# An antibody Fv against a bacterial NifU family protein

The Fv covers a surface of a bacterial NifU family protein where an acidic helix, the loop leading into it and neighbouring loops come together. Charged side chains lie here beside exposed backbone and nonpolar patches. All structures and binding effects described below are computed, not measured.

Target sequence: MRLFRRRPDPEPLDELSESVKAAVDSIGPYARSHGGAIEFVSVEGRIARVRLKGACKGCPMSDITLRLALEKEMKNRELPIDKVEAV

Starting design: VH: QVQLVQSGAEVKKPGASVKVSCKASGYISPDAFIHWVRQAPGQGLEWIGKIHLKSGRTHFNQKFEDRATLTVDRSTSTVYMELSSLRSEDTAVYYCAKLFLGANNYWGQGTTVTVSS VL: DIQMTQSPSSLSASVGDRVTITCRTSGNIYNYLAWYQQKPGKAPKLLIYNANKLQDAVPSRFSGSGSGTDYTLTISSLQPEDFATYYCQHNYRPPVTFGGGTKVEIK

The two are predicted to dock like this:
């Protein structure tokens, strides 16, 4: 019998990551109205990472516009994030 | 303004369990965490763990992982911390706190737990 | 785990003195650092958040500075009500840890 160790389940999101994810989720309706989607990926240091989807359908949203909208939303929420990066 | 109100003092014997409640008055975001911190007489602050209010997900200091349980009752806006297999060194004041990184940082009044024979 | 080393553990000072307390971390915490004041029998009180932001209603004689792994709390002119124990704390990622505390006593 060959025994192997299962990878650990992913760590639960930390408090900062949960807050950033909430900000990303709040932009979801805007992205959907333009045929796209936005997903939270991670926070490292003071950088939030997101993934953009569906942006090339009929009315695509540029990643720059959506990224800047999210940066504004996080500033309005007083989150200590300096930059949003699309992955 | 948010207040965190904790249950009253407890006296326990070694080997018993204690369950401390922490009720929020006022609004706390469901994306927030409630932290538990203790302070033994004459000692510093020691983090026990935290619970995410929306999901009930928890993180623990490894020292307490086998003995501490955190739960949330969203209908009453109350978080509970249970510590089992008590020892005399668990004698401390136990605090619940909202320790988010912005200005919204609140502490309960503390609950004294005394473990003695 | 990110360890926090706070110094000094105690100090004696007079009213009017400038007091400096330091907190060094074992890894970068990206300014996710708070300073607390605690008086006997009371819960800790937030003074400084995000390393250098003054909490509302906290006197301006309190200030925070630093970045990376080195952080400082300064009391520019110590007042009688400032005799207390001070703690630093990070909440960058679990486990949350506190500094060992600095007891500020009247000389």
């Amino acid at each position: 019998m060959r025994l192997f160790r299962r990878r650990p389940d992913p760590e639960p999101l930390d408090e900062l990551s949960e807050s950033v994810k909430a900000a990303v989720d709040s932009i979801g309706p805007y992205a959907r109205s333009h045929g796209g989607a936005i997903e939270f990926v991670s926070v490292e240091g003071r950088i939030a990472r997101v993934r953009l989807k569906g942006a090339c359908k009929g009315c695509p949203m540029s990643d720059i516009t959506l990224r800047l909208a999210l940066e504004k939303e996080m500033k309005n929420r007083e989150l200590p994030i300096d930059k949003v990066e699309a992955v | 303004q948010v207040q965190l109100v904790q249950s009253g003092a407890e006296v326990k014997k070694p080997g018993a369990s204690v369950k401390v409640s922490c009720k929020a008055s006022g609004y706390i975001s469901p994306d927030a965490f409630i932290h538990w911190v203790r302070q033994a007489p004459g000692q510093g602050l020691e983090w026990i763990g935290k619970i995410h209010l929306k999901s009930g997900r928890t993180h623990f200091n490894q020292k307490f992982e086998d003995r501490a349980t955190l739960t949330v009752d969203r209908s009453t806006s109350t978080v509970y911390m249970e510590l089992s297999s008590l020892r005399s060194e668990d004698t401390a004041v136990y605090y619940c706190a909202k320790l988010f990184l912005g200005a919204n940082n609140y502490w309960g009044q503390g609950t004294t737990v005394t473990v003695s024979s | 785990d990110i360890q926090m080393t706070q110094s000094p553990s105690s100090l004696s000072a007079s009213v009017g003195d400038r007091v400096t307390i330091t907190c060094r971390t074992s890894g970068n915490i990206y300014n996710y650092l708070a300073w607390y004041q605690q008086k006997p029998g009371k819960a800790p009180k937030l003074l400084i958040y995000n390393a250098n932001k003054l909490q509302d209603a906290v006197p301006s004689r309190f200030s925070g500075s630093g970045s990376g792994t080195d952080y400082t709390l300064t009391i520019s002119s110590l007042q009688p009500e400032d005799f207390a124990t001070y703690y630093c704390q990070h909440n960058y990622r679990p486990p949350v840890t506190f500094g060992g505390g600095t007891k500020v006593e009247i000389k």

Numbering is sequential along each chain. Binder residues are labelled heavy-chain or light-chain, and unlabelled residues belong to the target. Each variant is built on and compared with the current lead, initially the starting design.

## The acidic helix and its neighbouring loops

The first variant combines heavy-chain R57Y with light-chain Y30E. The original arginine forms a salt bridge with target E18, while the tyrosine rests against G45 and R46, with a backbone hydrogen bond to the latter. If these swaps are applied, binding is predicted to fall, so the starting design stays. No reliable pose emerges, but losing both a charge pair and aromatic packing is a plausible cause.

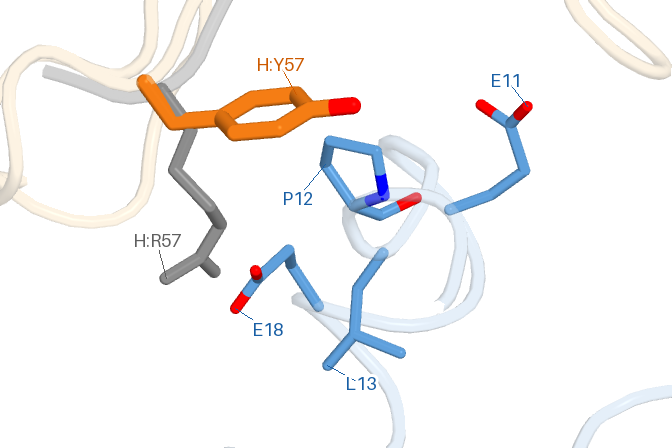
Heavy-chain R57Y laid onto the earlier pose, with the old side chain gray, the new one orange and target E11, P12, L13 and E18 blue. Each close-up shows one of several predicted models, with close polar atoms joined by dashes; the text follows the consensus of the predictions, so the two can differ.

Heavy-chain R57M and light-chain Y30Q alter the same sites, together with heavy-chain F33L and light-chain Y92I. Heavy-chain F33 lies against E15 and E18, and light-chain Y92 covers G45 and hydrogen-bonds to its backbone. The binder carrying these swaps is predicted to underperform the current lead by far. Its placement is uncertain, though removing three rings may cost too much contact surface.

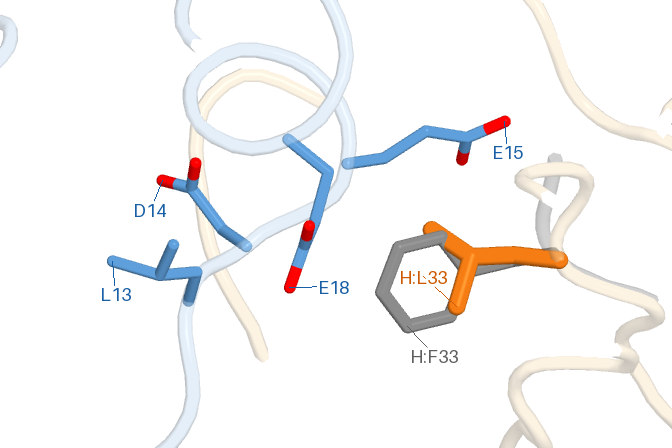
Heavy-chain F33L laid onto the earlier pose near target L13, D14, E15 and E18.

The next variant joins heavy-chain T58W and F100G to light-chain Y32M and N50Q. Heavy-chain T58 grazes P12, and heavy-chain F100 contacts E15, S19 and L79. Light-chain Y32 lies against L16, R46 and P80 and hydrogen-bonds to the G45 and P80 backbones, while light-chain N50 just reaches P80. Scoring suggests far better predicted binding, and all four swaps enter the current lead.

In a shifted pose, the tryptophan meets R7, the glycine only brushes E15, and the methionine retains L16 and P80. The glutamine, one methylene longer than asparagine, rests on P80 and hydrogen-bonds to the E78 backbone. Less central bulk may let the Fv settle differently, but no single swap can be credited.

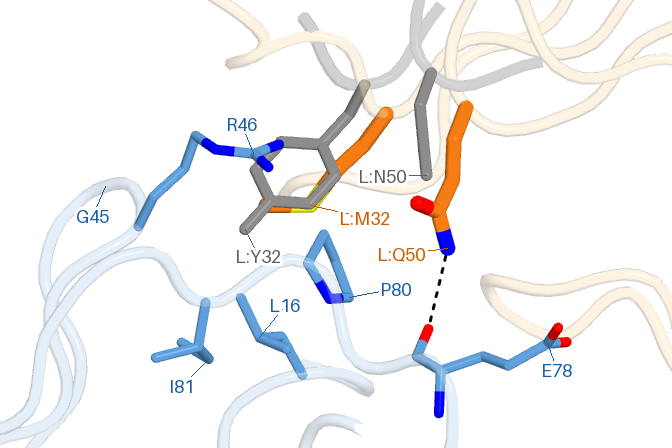
Light-chain Y32M and N50Q with target L16, G45, R46, E78 and P80.

Heavy-chain D31S and G102A come with light-chain N31E. Beforehand, the aspartate rests on A22, the glycine has no lasting contact, and the asparagine grazes R46. The computed verdict is a gain, and these swaps are carried forward. The glutamate forms a salt bridge with R46, the alanine meets E78, and the serine lightly touches E18 and A22. Heavy-chain H52 also gains packing and a hydrogen bond with E18. Better charge matching is a likely reason, since one carboxylate leaves the acidic helix and another arrives beside an arginine.

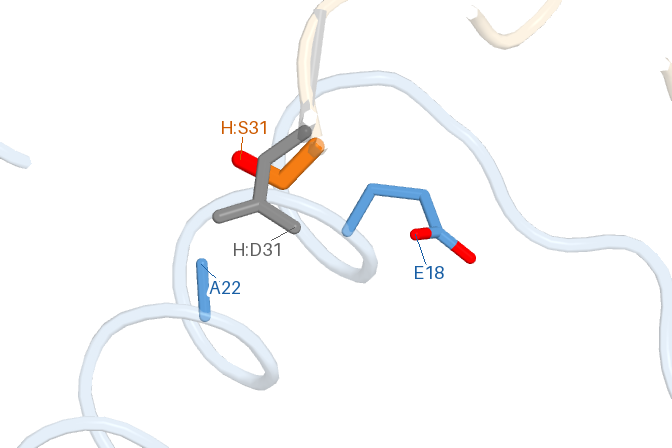
Heavy-chain D31S beside target E18 and A22.

## The light-chain contacts and CDR-H3

Light-chain Y30D and Q50N replace the ring on G45 and R46 and shorten the amide that reaches E78 and P80. Predicted binding deteriorates sharply against the current lead. The model yields no dependable pose, although both shorter side chains could fall short of their partners.

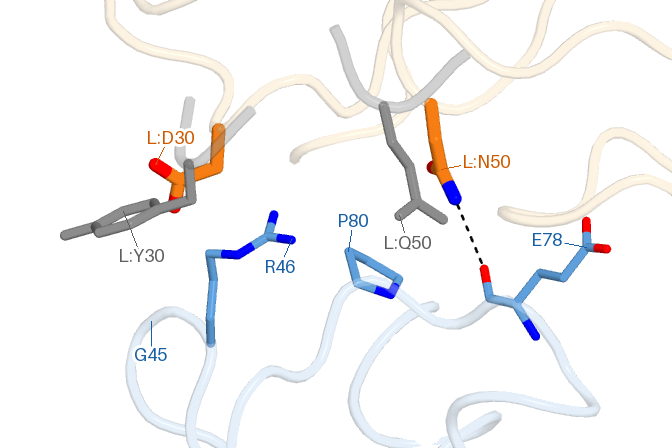
Light-chain Q50N and Y30D with target G45, R46, E78 and P80.

Heavy-chain L99R accompanies light-chain Y49M and N91D. The leucine grazes E15, while the tyrosine and asparagine pack against and hydrogen-bond to E78 and E15, respectively. If these swaps are made, binding is expected to drop steeply. The new contacts are unresolved, but methionine cannot supply the tyrosine's hydrogen bond, and aspartate may repel E15.

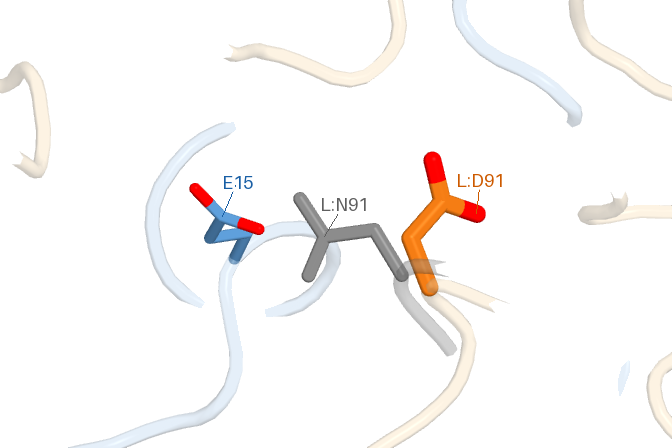
Light-chain N91D beside target E15.

Heavy-chain G100I adds bulk where glycine scarcely meets E15, and light-chain Y30R replaces the tyrosine on G45 and R46. With this pair, the binder falls far behind the current lead in predicted binding and cannot be placed confidently. Crowding by the branched isoleucine and repulsion between the arginine and R46 are both possible.

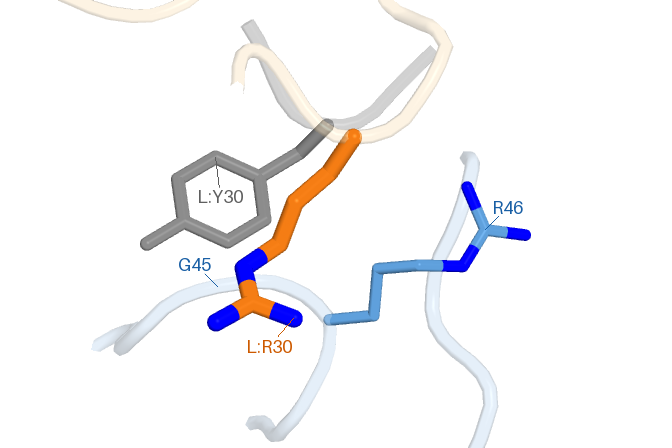
Light-chain Y30R beside target G45 and R46.

Heavy-chain L99F and A103F enlarge residues that only brush E15 and E78, respectively, while light-chain Q50R replaces the glutamine at E78 and P80. Scoring points to poorer predicted binding. The arginine preserves the glutamine's contacts, but neither ring adds any. As the pose shifts, light-chain R93 gains a salt bridge with E44, whereas heavy-chain R57 loses one with D9, heavy-chain L101 leaves P80 and heavy-chain A102 leaves E78. The added bulk may displace CDR-H3.

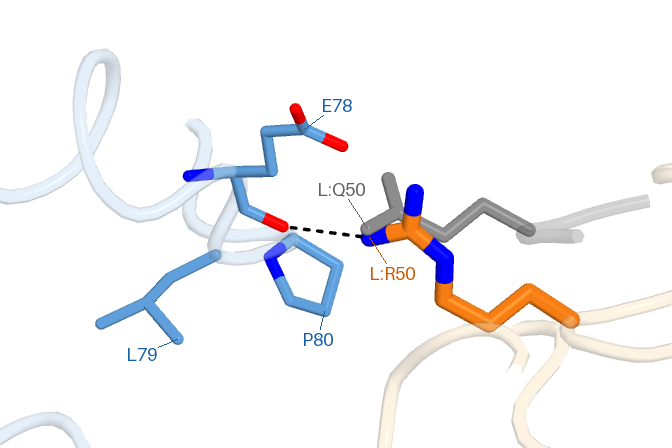
Light-chain Q50R with target E78, L79 and P80.

## The N-terminal segment and the start of the helix

Heavy-chain G56D and L99G change a glycine without a stable partner and the leucine that grazes E15. The predicted verdict is a loss. The aspartate forms a salt bridge with R6 and the new glycine still brushes E15, but heavy-chain A102 loses contact with E78. The leucine may help shape CDR-H3, a role for which a peripheral charge pair might not compensate.

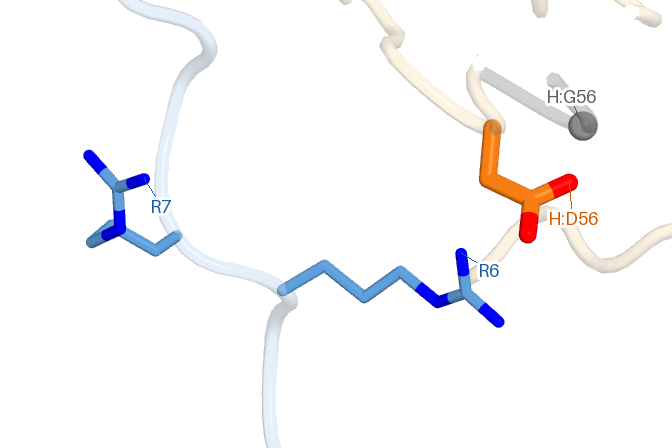
Heavy-chain G56D beside target R6 and R7.

Heavy-chain F33N and H35N, with light-chain N91K, all surround E15. The histidine and light-chain asparagine hydrogen-bond to it, and the phenylalanine spans D14, E15 and E18. Modelled binding worsens greatly. In the shifted pose, heavy-chain N33 hydrogen-bonds to E15 and E18, but heavy-chain N35 has no lasting contact, the lysine hardly reaches E15, and heavy-chain H52 loses E18. This suggests that the site needs well-positioned donors and packing more than an opposite charge.

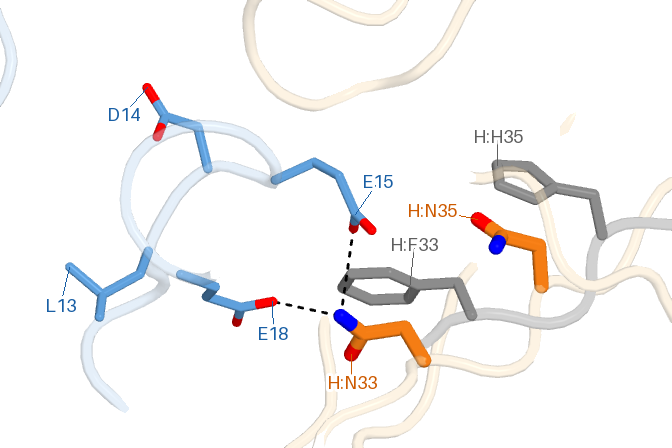
Heavy-chain F33N and H35N with target L13, D14, E15 and E18.

Heavy-chain R57S, W58T and G100Y are combined with light-chain N91D. In the current lead, the arginine pairs with D9 and E18, the tryptophan lies against R5 and R7, the glycine grazes E15, and the asparagine hydrogen-bonds to it. If all four are swapped, predicted binding goes far down. The tyrosine contacts E15 and hydrogen-bonds to S19, and the serine meets P12, but the threonine and aspartate find no steady partner. The pose moves, costing heavy-chain F33 and H52 interactions with E18 and heavy-chain L101 its packing on E15. These losses apparently outweigh the new contacts.

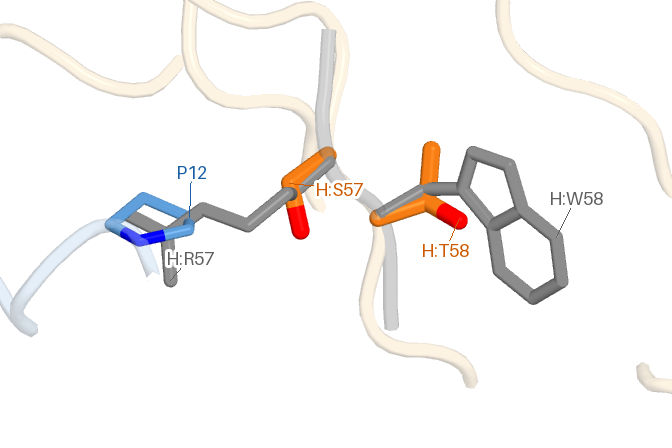
Heavy-chain R57S and W58T near target P12, with the old binder laid onto the new pose.

Heavy-chain R57E reverses the charge facing D9 and E18, while light-chain Y30D, Q50N and N91D alter the contacts with G45 and R46, E78 and P80, and E15, respectively. The resulting binder is predicted to underperform the current lead severely. No trustworthy pose is available, but carboxylates facing acidic target residues would be expected to repel them.

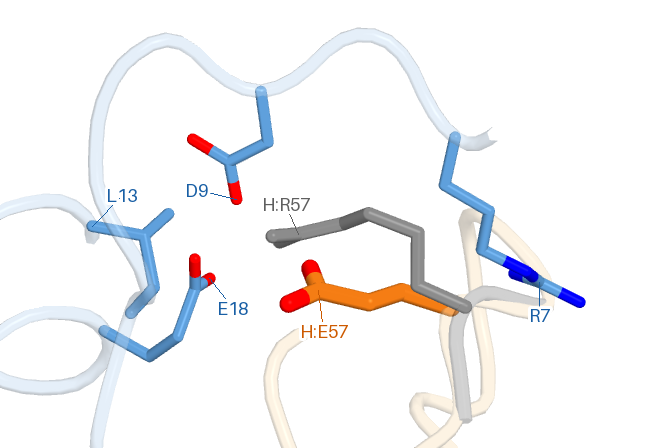
Heavy-chain R57E laid onto the earlier pose near target R7, D9, L13 and E18.

## The helix face and the loop before it

Heavy-chain S31Y replaces a serine that skims E18 and A22, and light-chain P94S replaces a proline resting on D14. Scoring suggests better predicted binding, and this variant becomes the current lead. The tyrosine lies along E18, K21, A22 and D25 and hydrogen-bonds to D25. The serine contacts P12 and makes a backbone hydrogen bond to D14, plausibly through the amide hydrogen that proline lacks. Elsewhere, heavy-chain H52 meets L13, and heavy-chain R57 and A68 gain hydrogen bonds to E11 and R5, respectively. Either swap, or both, could account for the gain.

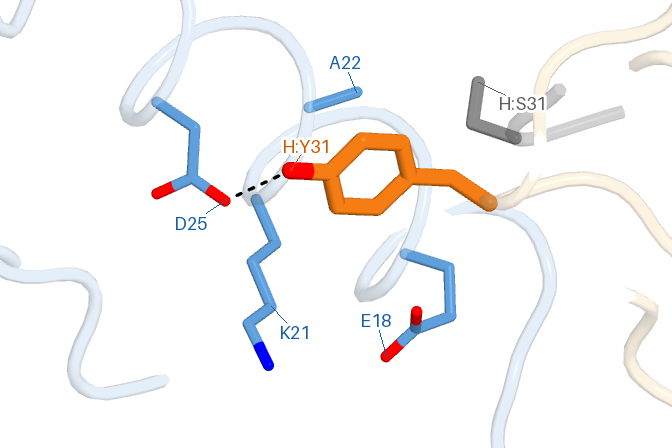
Heavy-chain S31Y with target E18, K21, A22 and D25.

Heavy-chain Y31S takes that ring off the helix, alongside heavy-chain R57S and light-chain Q50N. The arginine now engages D9, L13 and the E11 backbone, and the glutamine holds E78 and P80. The computed verdict is a large loss. Heavy-chain S31 only skims the helix, heavy-chain S57 meets P12, and the asparagine loses the E78 hydrogen bond. Heavy-chain F33 gains P12 but, like heavy-chain K50 and H52, releases L13. All three replacements seem too short to sustain the former contacts.

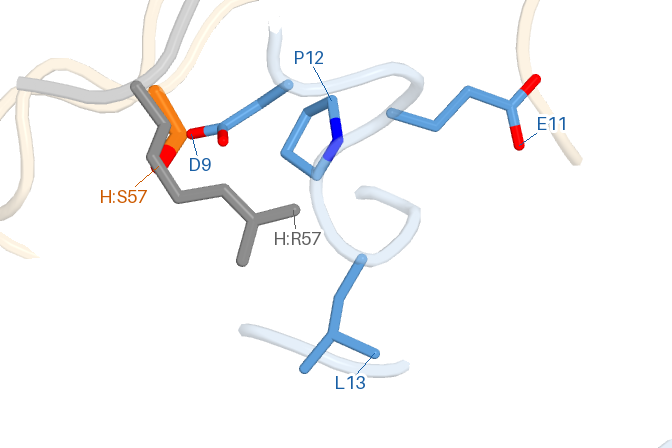
Heavy-chain R57S with target D9, E11, P12 and L13.

Heavy-chain F33Y adds a hydroxyl to the ring against L13, D14, E15 and E18, while heavy-chain A102L enlarges a residue grazing R77 and E78. Predicted binding deteriorates sharply. The leucine rests on E78, but the pose shifts, the new tyrosine only brushes E15, and heavy-chain Y31 loses packing with E18, K21 and D25. One or both sites may lack room for a larger group.

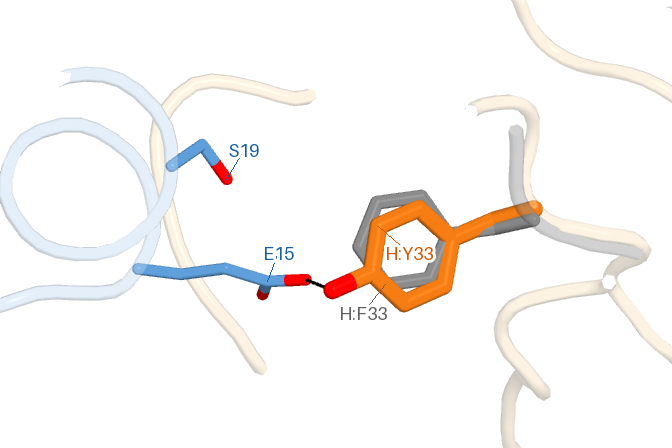
Heavy-chain F33Y near target E15 and S19, with the old binder laid onto the new pose.

Heavy-chain Y31N, G56F and L101F come with light-chain S94E. The tyrosine covers the helix, the glycine grazes R6, the leucine contacts E15, L16 and P80, and the serine engages P12 and D14. If these swaps are applied, binding is predicted to decline. Heavy-chain F101 keeps the leucine's partners, but heavy-chain F56 finds none, the asparagine retains only A22, and the glutamate merely brushes D14 and E15. In the shifted pose, heavy-chain K50 trades its L13 hydrogen bond for an E15 salt bridge, and heavy-chain F33 loses L13 and D14. Reduced helix coverage and acidic repulsion may both contribute.

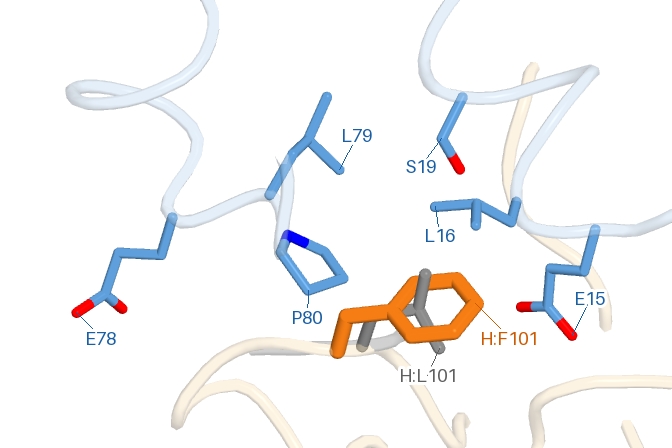
Heavy-chain L101F with target E15, L16, S19 and P80.

Heavy-chain A102P and light-chain S94N change the alanine near R77 and E78 and the serine at P12 and D14. The binder carrying both is predicted to trail the current lead by far. The proline grazes R77, and the asparagine hydrogen-bonds to E11 instead of D14. Heavy-chain R57 gains P10 but loses its D9 salt bridge, while heavy-chain K50 and H52 lose L13. A disturbed fit along the target's N-terminal loop is a likely explanation.

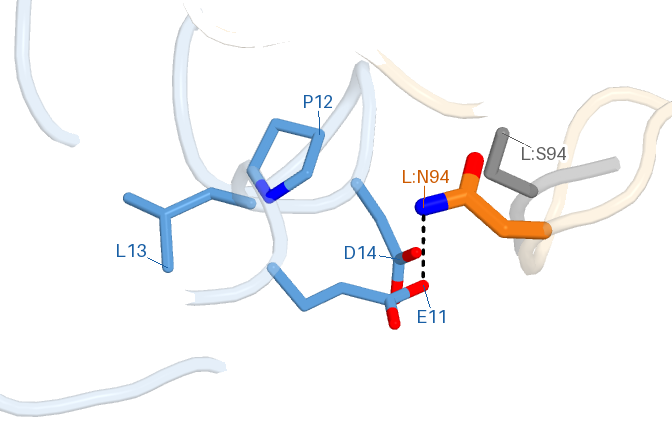
Light-chain S94N with target E11, P12, L13 and D14.

Heavy-chain F33V replaces the ring on L13, D14, E15 and E18, and light-chain Y30N replaces the one on G45 and R46. Scoring indicates far poorer predicted binding. The Fv adopts a different pose in which neither new residue holds the target, consistent with one or both rings helping to set its orientation.

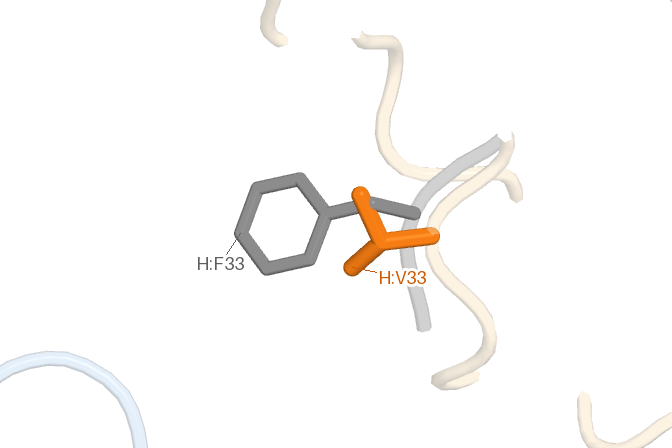
Heavy-chain F33V, with the old binder laid onto the new pose and no target residue close enough to draw.

## What the surface wants from a binder

The best design is the variant that introduces heavy-chain S31Y and light-chain P94S. It has a confidently modelled interface and is predicted to bind far better than the start. Altogether it carries heavy-chain D31Y, T58W, F100G and G102A, and light-chain N31E, Y32M, N50Q and P94S.

Final design: VH: QVQLVQSGAEVKKPGASVKVSCKASGYISPYAFIHWVRQAPGQGLEWIGKIHLKSGRWHFNQKFEDRATLTVDRSTSTVYMELSSLRSEDTAVYYCAKLGLAANNYWGQGTTVTVSS VL: DIQMTQSPSSLSASVGDRVTITCRTSGNIYEMLAWYQQKPGKAPKLLIYQANKLQDAVPSRFSGSGSGTDYTLTISSLQPEDFATYYCQHNYRSPVTFGGGTKVEIK

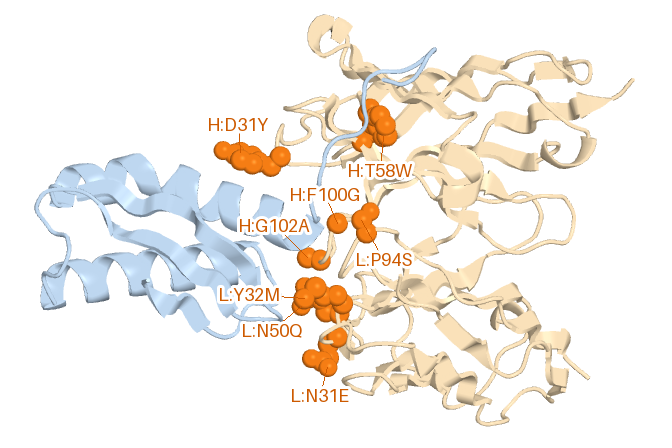
The final complex, with the target pale blue, the binder pale orange and side chains that differ from the start as orange spheres.

Because swaps always come in groups, preferences at single positions remain inferences. Along the helix, the predictions favor tyrosine at heavy-chain 31, phenylalanine at heavy-chain 33, and hydrogen-bond donors for the glutamates: heavy-chain H35 and light-chain N91 for E15, and heavy-chain H52 for E18. The N-terminal loop suits the long, positive heavy-chain R57, the broad heavy-chain W58 and the small light-chain S94. Around G45 and R46, they favor the aromatic light-chain Y30 and Y92 with the acidic light-chain E31. Nonpolar heavy-chain L101 and light-chain M32 cover L16 and P80, while light-chain Y49 and Q50 have the reach to hydrogen-bond to E78.

The predictions disfavor acids at heavy-chain 57 or light-chain 91, replacement of heavy-chain F33, heavy-chain L99 or light-chain Y30, and added bulk at heavy-chain 100 and 102. They favor new salt bridges only where the surrounding packing survives.